Shaping a nanobody against a DUF1257 domain

We began with a 116-residue nanobody whose CDR3 lay against a hydrophobic patch on a DUF1257 domain-containing protein from Thermodesulfobacteriota, with its framework alongside. No experiment stands behind these structures or binding outcomes; all are predictions.

The target: MSHFSRLKTRIVDLLFLKRALADMELEVVEGRAKIRGYLGRKMTVDLKVRTPDGYDIGFIKNGDTYEVVADWDMVRAFSQEAFVKEVTRRYAYHVVKDQLEGQEFQVVEEQRQGETVSLTLRRM

The starting nanobody: QVQLQESGGGLVQAGGSLRLSCAASGNISSIANIGWYRQAPGKEREFVAGISGGTINYADSVKGRFTISRDNAKNTVYLQMNSLKPEDTAVYYCAAFLEGYFRFYWGQGTQVTVSS

Structure prediction before any mutation:
């Protein structure tokens, strides 16, 4: 029997979360939206991410951080672990890039090798 | 990069049928996750039908009337829409998820209009 499951993350900033999701070309519905679960069950979330499975992924802010919620048995495009890992990686990239550019550094080159991203910086 | 192009939309009377096609620029047989969404004016885009890892799912509103299928030789996914209702009027979008890039790809959409 499938059900909604919630996973606490270290994601704090909605702006950088949205940038991470945009890198994945995901359609995002912001505001109180509903996600679909098994047998038509619904849960209200703060941010909804659509999937081609018809069982969407939500984010709920709880305290300072976001929790990821979905009926993961019904989401077949990818696992919970794979999704959270990828979103978290992209989120962290955007946070770091923004901080470096705010400290007068400019990213002038970016290389990806598997899960590792290397940044080349120039002091402005 | 994958590009998706929908076709087969048009005007049809209630009770009629249409067949939508989604042609892919890459080898679609390697795409485990592909499906159809639709969006009526002023409404949220909604899931219609999908193929994910060999499993087929339908929205409750179309189950029994719509059939999704794929033809890997033609690199195409189809949506056969029977017993059409005015409520099926929408722009229909094809979407695919490619695990290797961890990314969604969306088509441009094709209009379906069902007159009463």
């Amino acid at each position: 029997m499938s059900h909604f499951s919630r996973l606490k993350t270290r994601i704090v900033d909605l702006l950088f979360l949205k940038r991470a999701l945009a890198d994945m070309e995901l359609e995002v519905v912001e505001g109180r939206a509903k996600i679909r679960g098994y047998l038509g069950r619904k849960m209200t979330v703060d941010l909804k991410v659509r999937t081609p499975d018809g069982y969407d992924i939500g984010f709920i802010k709880n305290g300072d951080t976001y929790e990821v919620v979905a009926d993961w048995d019904m989401v077949r495009a990818f696992s919970q672990e794979a999704f959270v890992k990828e979103v978290t990686r992209r989120y962290a990239y955007h946070v770091v890039k923004d901080q470096l550019e705010g400290q007068e550094f400019q990213v002038v080159e970016e290389q990806r090798q598997g899960e590792t991203v290397s940044l080349t910086l120039r002091r402005m | 990069q994958v590009q998706l192009q929908e076709s087969g939309g048009g005007l049809v009377q209630a009770g009629g049928s249409l067949r939508l096609s989604c042609a892919a620029s890459g080898n679609i047989s390697s795409i485990a996750n592909i499906g159809w969404y639709r969006q009526a004016p002023g409404k949220e885009r909604e899931f219609v039908a999908g193929i994910s890892g060999g499993t087929i799912n339908y929205a409750d509103s179309v189950k029994g009337r719509f059939t999704i299928s794929r033809d890997n030789a033609k690199n195409t996914v189809y949506l056969q829409m029977n017993s059409l209702k005015p409520e099926d009027t929408a722009v229909y979008y094809c979407a695919a998820f490619l695990e290797g890039y961890f990314r969604f790809y969306w088509g441009q959409g094709t209009q379906v209009t069902v007159s009463s």

Numbering runs sequentially along each chain, without an antibody scheme. The binder's F97, F102 and F104 covered target residues including M24, L26, P52 and F78. Its framework E44 formed salt bridges with the target's K48 and R50, and its R45 with the target's E27. Every swap below was in the binder, made on the best design so far, the working design.

We opened with S52E+F104Y. In CDR2, S52 had hydrogen-bonded to the target's D53, while F104 had packed on target L26, T51 and P52 and shared a backbone hydrogen bond with M24. The variant showed poorer predicted binding, and no reliable pose emerged. Glutamate beside an aspartate may have been repelled, though either swap could have been responsible.

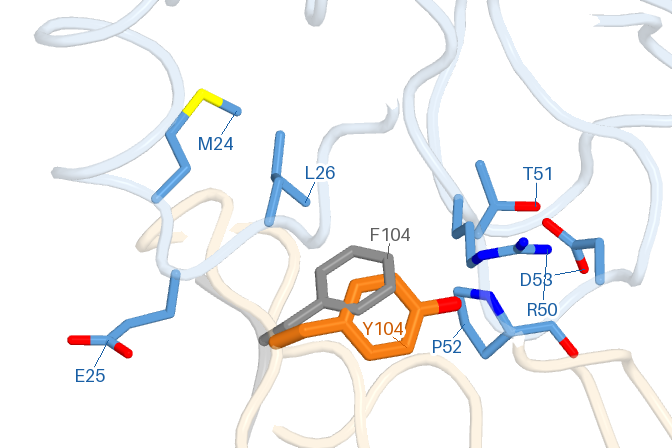
F104Y laid onto the earlier pose near target M24, L26 and P52, with the old side chain gray, the new one orange and target residues blue. Here and below, any dashes link polar atoms that lie close in one sampled model; the text counts only contacts that most of the models share.

Next came F97D+R103E, both in CDR3. F97 had rested on the target's F78, and R103 had formed a salt bridge with its E25. The prediction placed this candidate below the working design, without a dependable pose. Plausibly, one acid sat badly on a hydrophobic surface and the other faced a like charge.

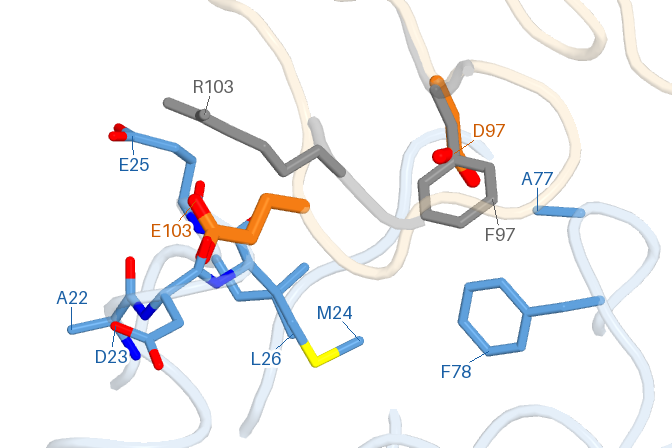
F97D+R103E laid onto the earlier pose near target E25 and F78.

F104Y alone added a hydroxyl to the ring lying on target L26, T51 and P52. After this swap, the binder was predicted to bind more loosely, and its placement was uncertain. The starting arrangement may have offered the hydroxyl no room or partner.

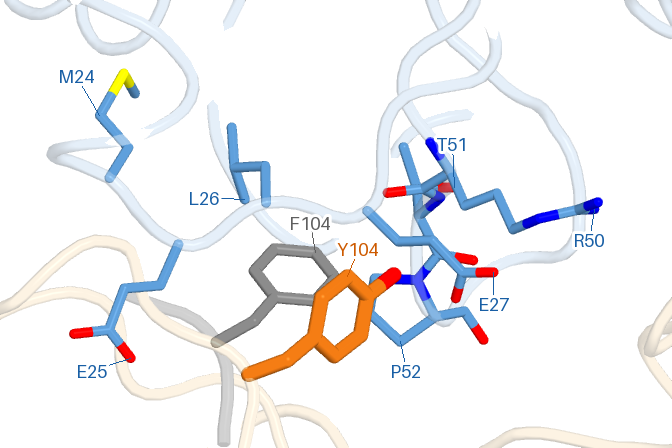
F104Y beside target L26, T51 and P52.

In Y58N+F102Y, CDR2's Y58 had only grazed the target's R36, whereas F102 had nestled among target M24, F78, A82, F83 and E86. In this model, the pair appeared to leave the binder worse at binding, with no settled pose. A hydroxyl in that largely nonpolar pocket was a possible cause.

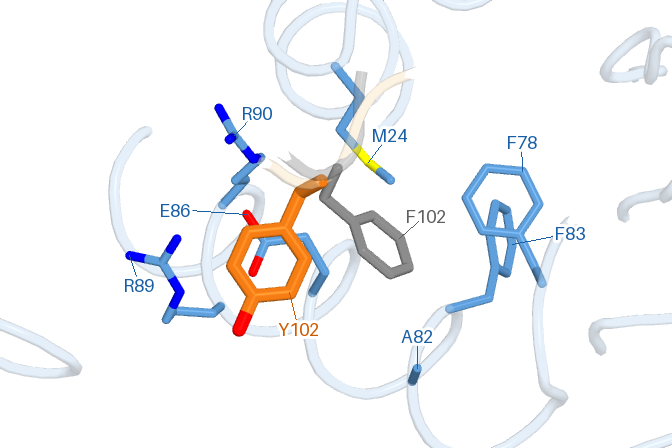
F102Y among target M24, F78, F83 and E86.

N33F replaced a CDR1 asparagine that had leaned on the target's P52 and A77. With this swap, binding was expected to be better, and we carried it forward. The pose shifted, and the new ring packed on target R76 and A77. The binder's Y37 traded its hydrogen bond to the target's T51 backbone for one to D53, and its R45 lost a backbone bond to target R50. Binder F104 now lay on target P52, A77 and F78. The ring probably covered alanine and arginine's hydrocarbon stem better than an amide could.

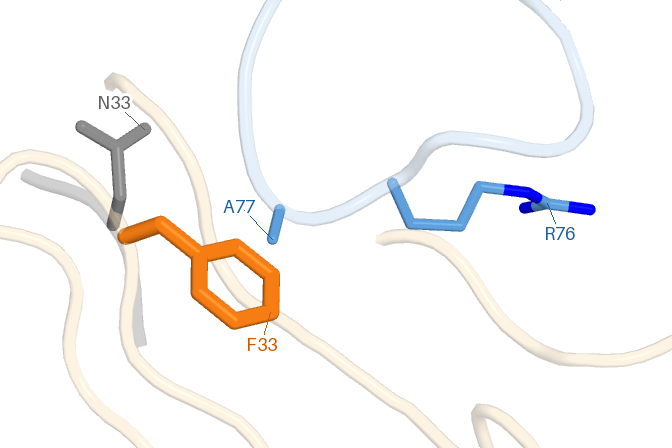
N33F beside target R76 and A77, with the old binder laid onto the new pose.

N57G+Y101S shrank two peripheral residues: N57 in CDR2 had brushed the target's R76, and Y101 in CDR3 its R90. The swaps rendered the binder far less potent in the prediction, with no trustworthy pose. Such faint contacts did not explain the loss.

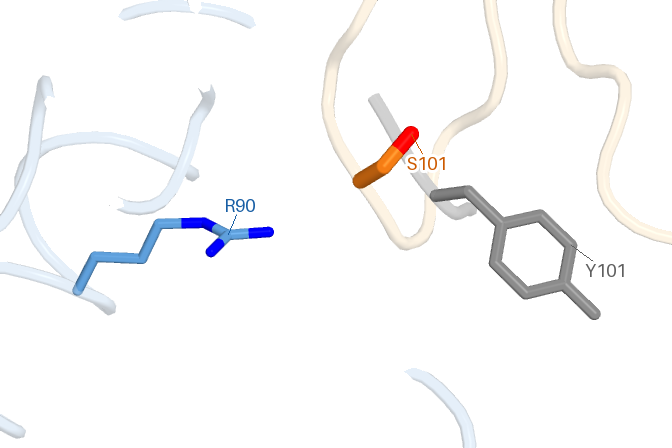
Y101S near target R90.

F102L+F104I exchanged rings for branched side chains, one in the target's M24 and F83 pocket, the other over its P52, A77 and F78. The variant showed much poorer predicted binding and could not be placed reliably. Hydrophobicity alone seemed insufficient, so size or flatness may have mattered.

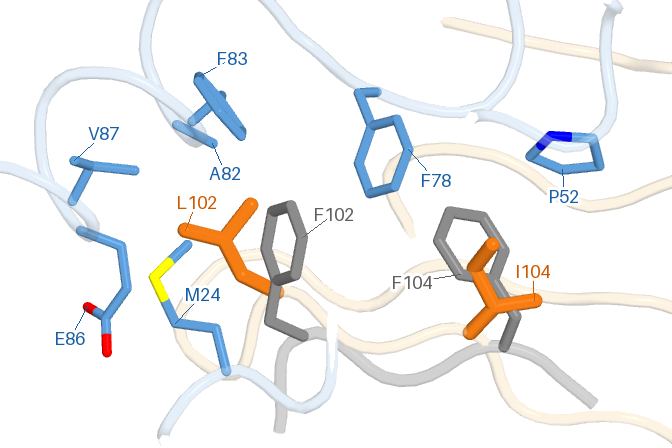
F102L+F104I against target M24, P52, F78 and F83.

We then tried S52E alone, at a serine that no longer had a steady target contact. The prediction put it far below the working design, and the pose was unresolved. No lost contact accounted for this, but a longer, charged side chain may not have fitted so near the interface.

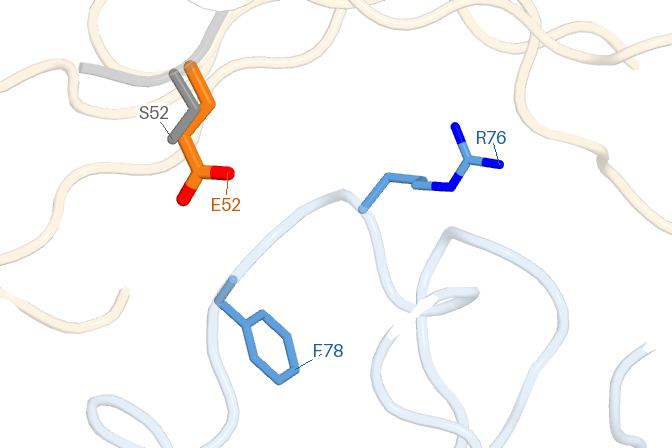
S52E near target R76 and F78.

F102Y+F104M revisited the rings in the target's M24 pocket and over its P52. After these swaps, the binder was expected to bind far more loosely, with no clear pose. The added hydroxyl, the flexible methionine or both may have spoiled the packing.

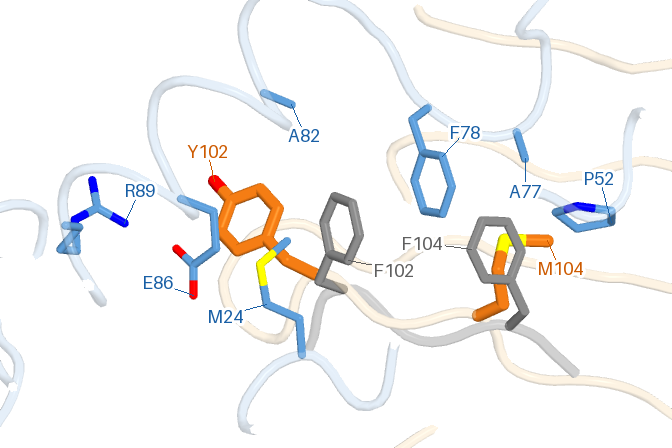
F102Y+F104M near target M24, P52, F78 and E86.

F102S+F104L altered the same two residues, which had both touched the target's F78. In this model, the binder appeared much worse at binding and found no convincing placement. Serine would probably have left the pocket largely empty, and leucine offered less surface than a ring.

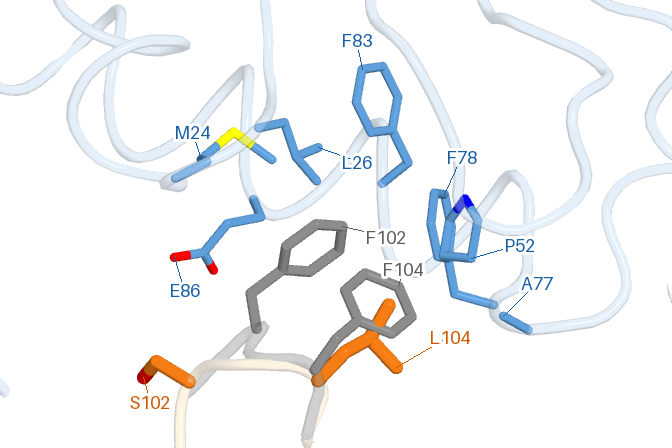
F102S+F104L laid onto the earlier pose near target M24, P52, F78 and F83.

G100R+F104Y changed a CDR3 glycine that had skimmed the target's R112 and the ring over its P52, A77 and F78. Binding was predicted to be far better, and this became the working design. Y104 kept those contacts and reached target L26, binder F97 gained target A77, and R100 still only skimmed R112. Tyrosine had fared worse in the starting design, so the shifted pose may have accommodated it. Replacing glycine may also have stiffened the loop, and neither swap could take sole credit.

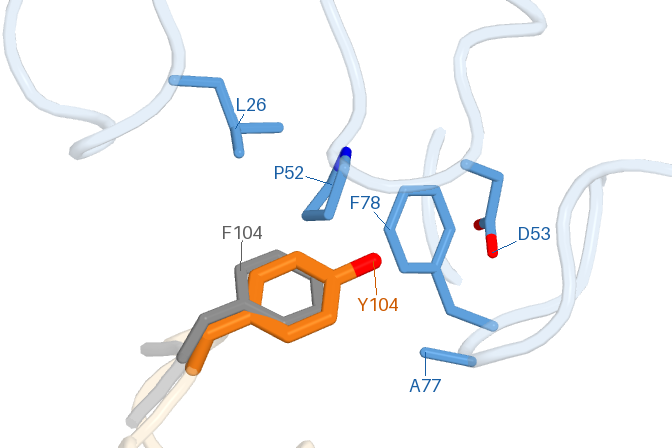
F104Y against target L26, P52, A77 and F78.

F33H altered the ring packed on the target's R76 and A77. It rendered the binder much less potent by prediction and left the pose in doubt. Histidine, smaller and polar like the original asparagine, probably covered this patch less well.

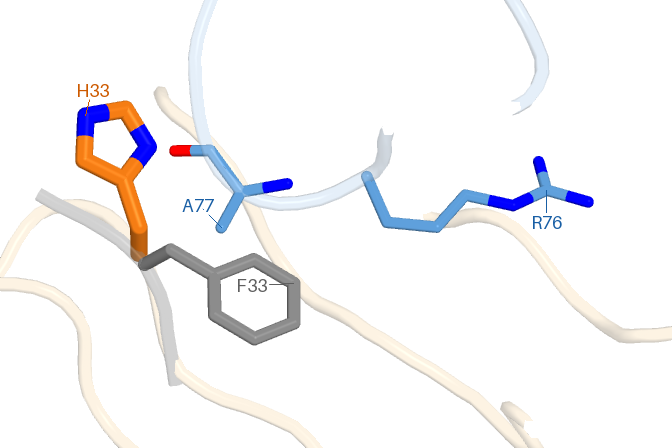
F33H laid onto the earlier pose beside target R76 and A77.

In Y58F+F97L, Y58 had lightly touched the target's R76, and F97 had covered its A77 and F78. The variant showed far poorer predicted binding. L97 kept both partners and F58 made a backbone hydrogen bond to R76, but binder F102 lost target A82, binder Y104 lost target F78, and binder R100 approached the like-charged target R89. The smaller leucine may have unsettled its neighbours, though it was not tested alone.

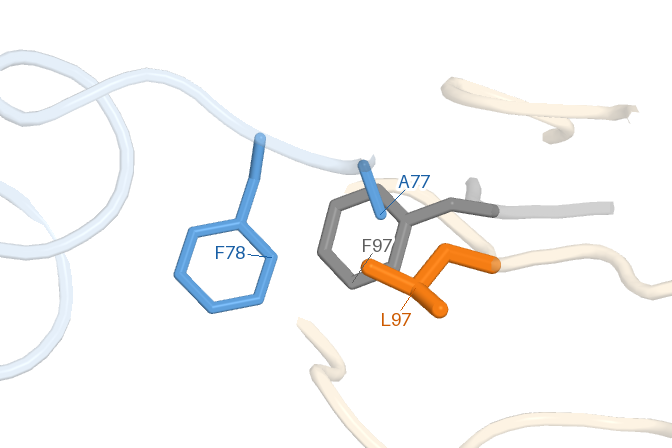
F97L beside target A77 and F78.

R100Y replaced the arginine at the fringe of the target's R112. The prediction placed it about level with the working design, so R100 stayed. Tyrosine packed on R112 and added hydrogen bonds involving the backbone, without evident benefit. A positive charge therefore seemed unnecessary here.

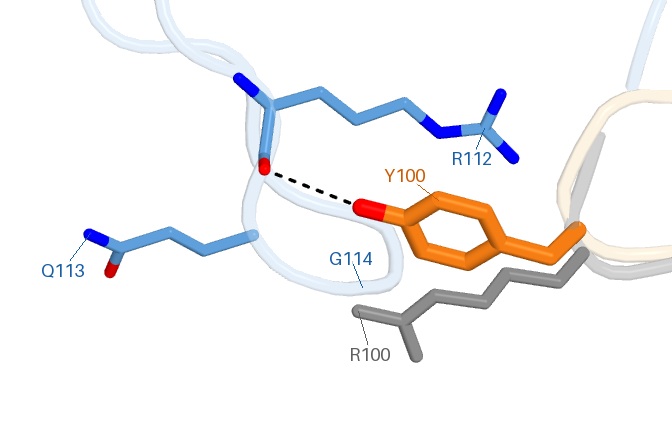
R100Y near target R112, Q113 and G114.

N57A+Y104W trimmed the asparagine at the edge of target R76 and enlarged the ring on target L26, P52, A77 and F78. Afterwards, the binder was predicted to bind far more loosely, with no credible pose. Tryptophan may have been too bulky, although losing the asparagine could also have mattered.

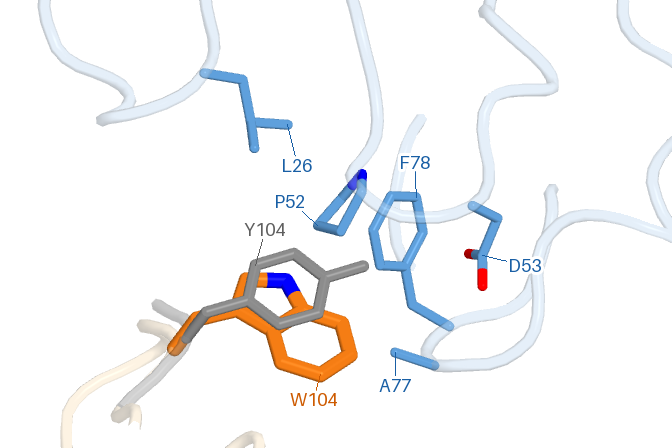
Y104W laid onto the earlier pose against target L26, P52, A77 and F78.

R103D reversed the charge that had paired with the target's E25. In this model, it appeared to leave the binder far worse at binding, without a secure pose. Attraction had presumably become repulsion, consistent with the earlier candidate containing R103E.

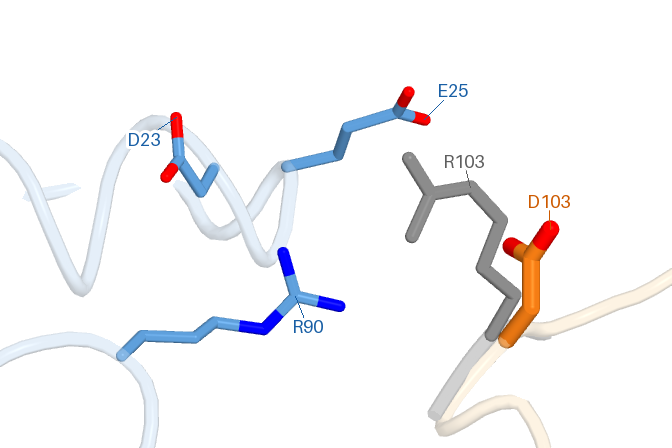
R103D near target D23, E25 and R90.

A32D+N57D placed acids at a CDR1 alanine with no steady contact and at the asparagine brushing target R76. Binding was expected to be better, and we kept both. D57 formed a salt bridge with R76, while D32 still had no steady partner. The bridge was the more obvious explanation, but neither swap was isolated.

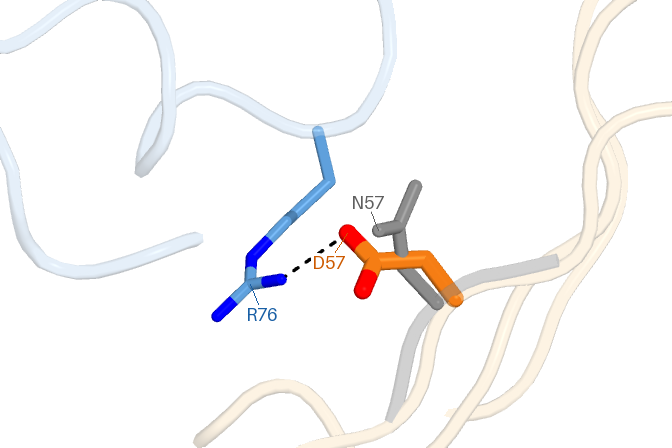
N57D beside target R76.

That candidate was the best overall. Carrying A32D+N33F+N57D+G100R+F104Y, it had a confidently modelled interface and was predicted to bind far better than the start.

Its sequence: QVQLQESGGGLVQAGGSLRLSCAASGNISSIDFIGWYRQAPGKEREFVAGISGGTIDYADSVKGRFTISRDNAKNTVYLQMNSLKPEDTAVYYCAAFLERYFRYYWGQGTQVTVSS

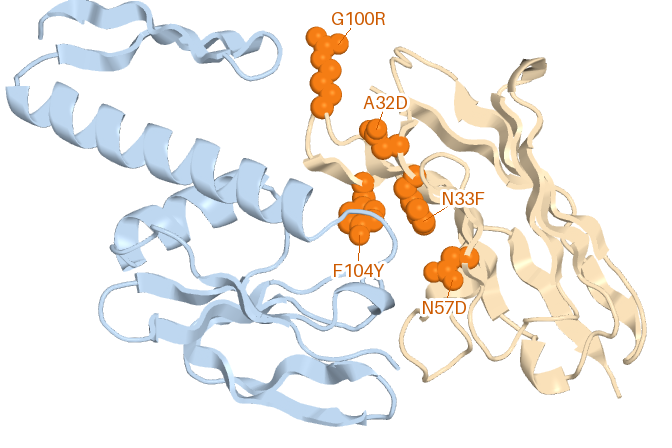
The final complex, with the target pale blue, the binder pale orange and side chains that differ from the start as orange spheres.

For this target, the predictions favored aromatic rings over the hydrophobic patch: binder F102 in the pocket around target M24, F78 and F83, binder F97 on target A77 and F78, and binder F33 on target R76 and A77. Binder Y104 suited target L26, P52, A77 and F78, though only in designs that also had F33 and a larger residue at 100. The framework's Y37, F47 and W106 supported these contacts.

At the rim, the predictions favored complementary charges, with binder R103 facing target E25 and binder D57 facing target R76, while position 100 accepted arginine or tyrosine. They argued against acids at binder positions 52 and 103 and histidine at 33. Mostly on the evidence of paired swaps, they also disfavored replacing F97 or F102, or putting a nonaromatic residue or tryptophan at 104.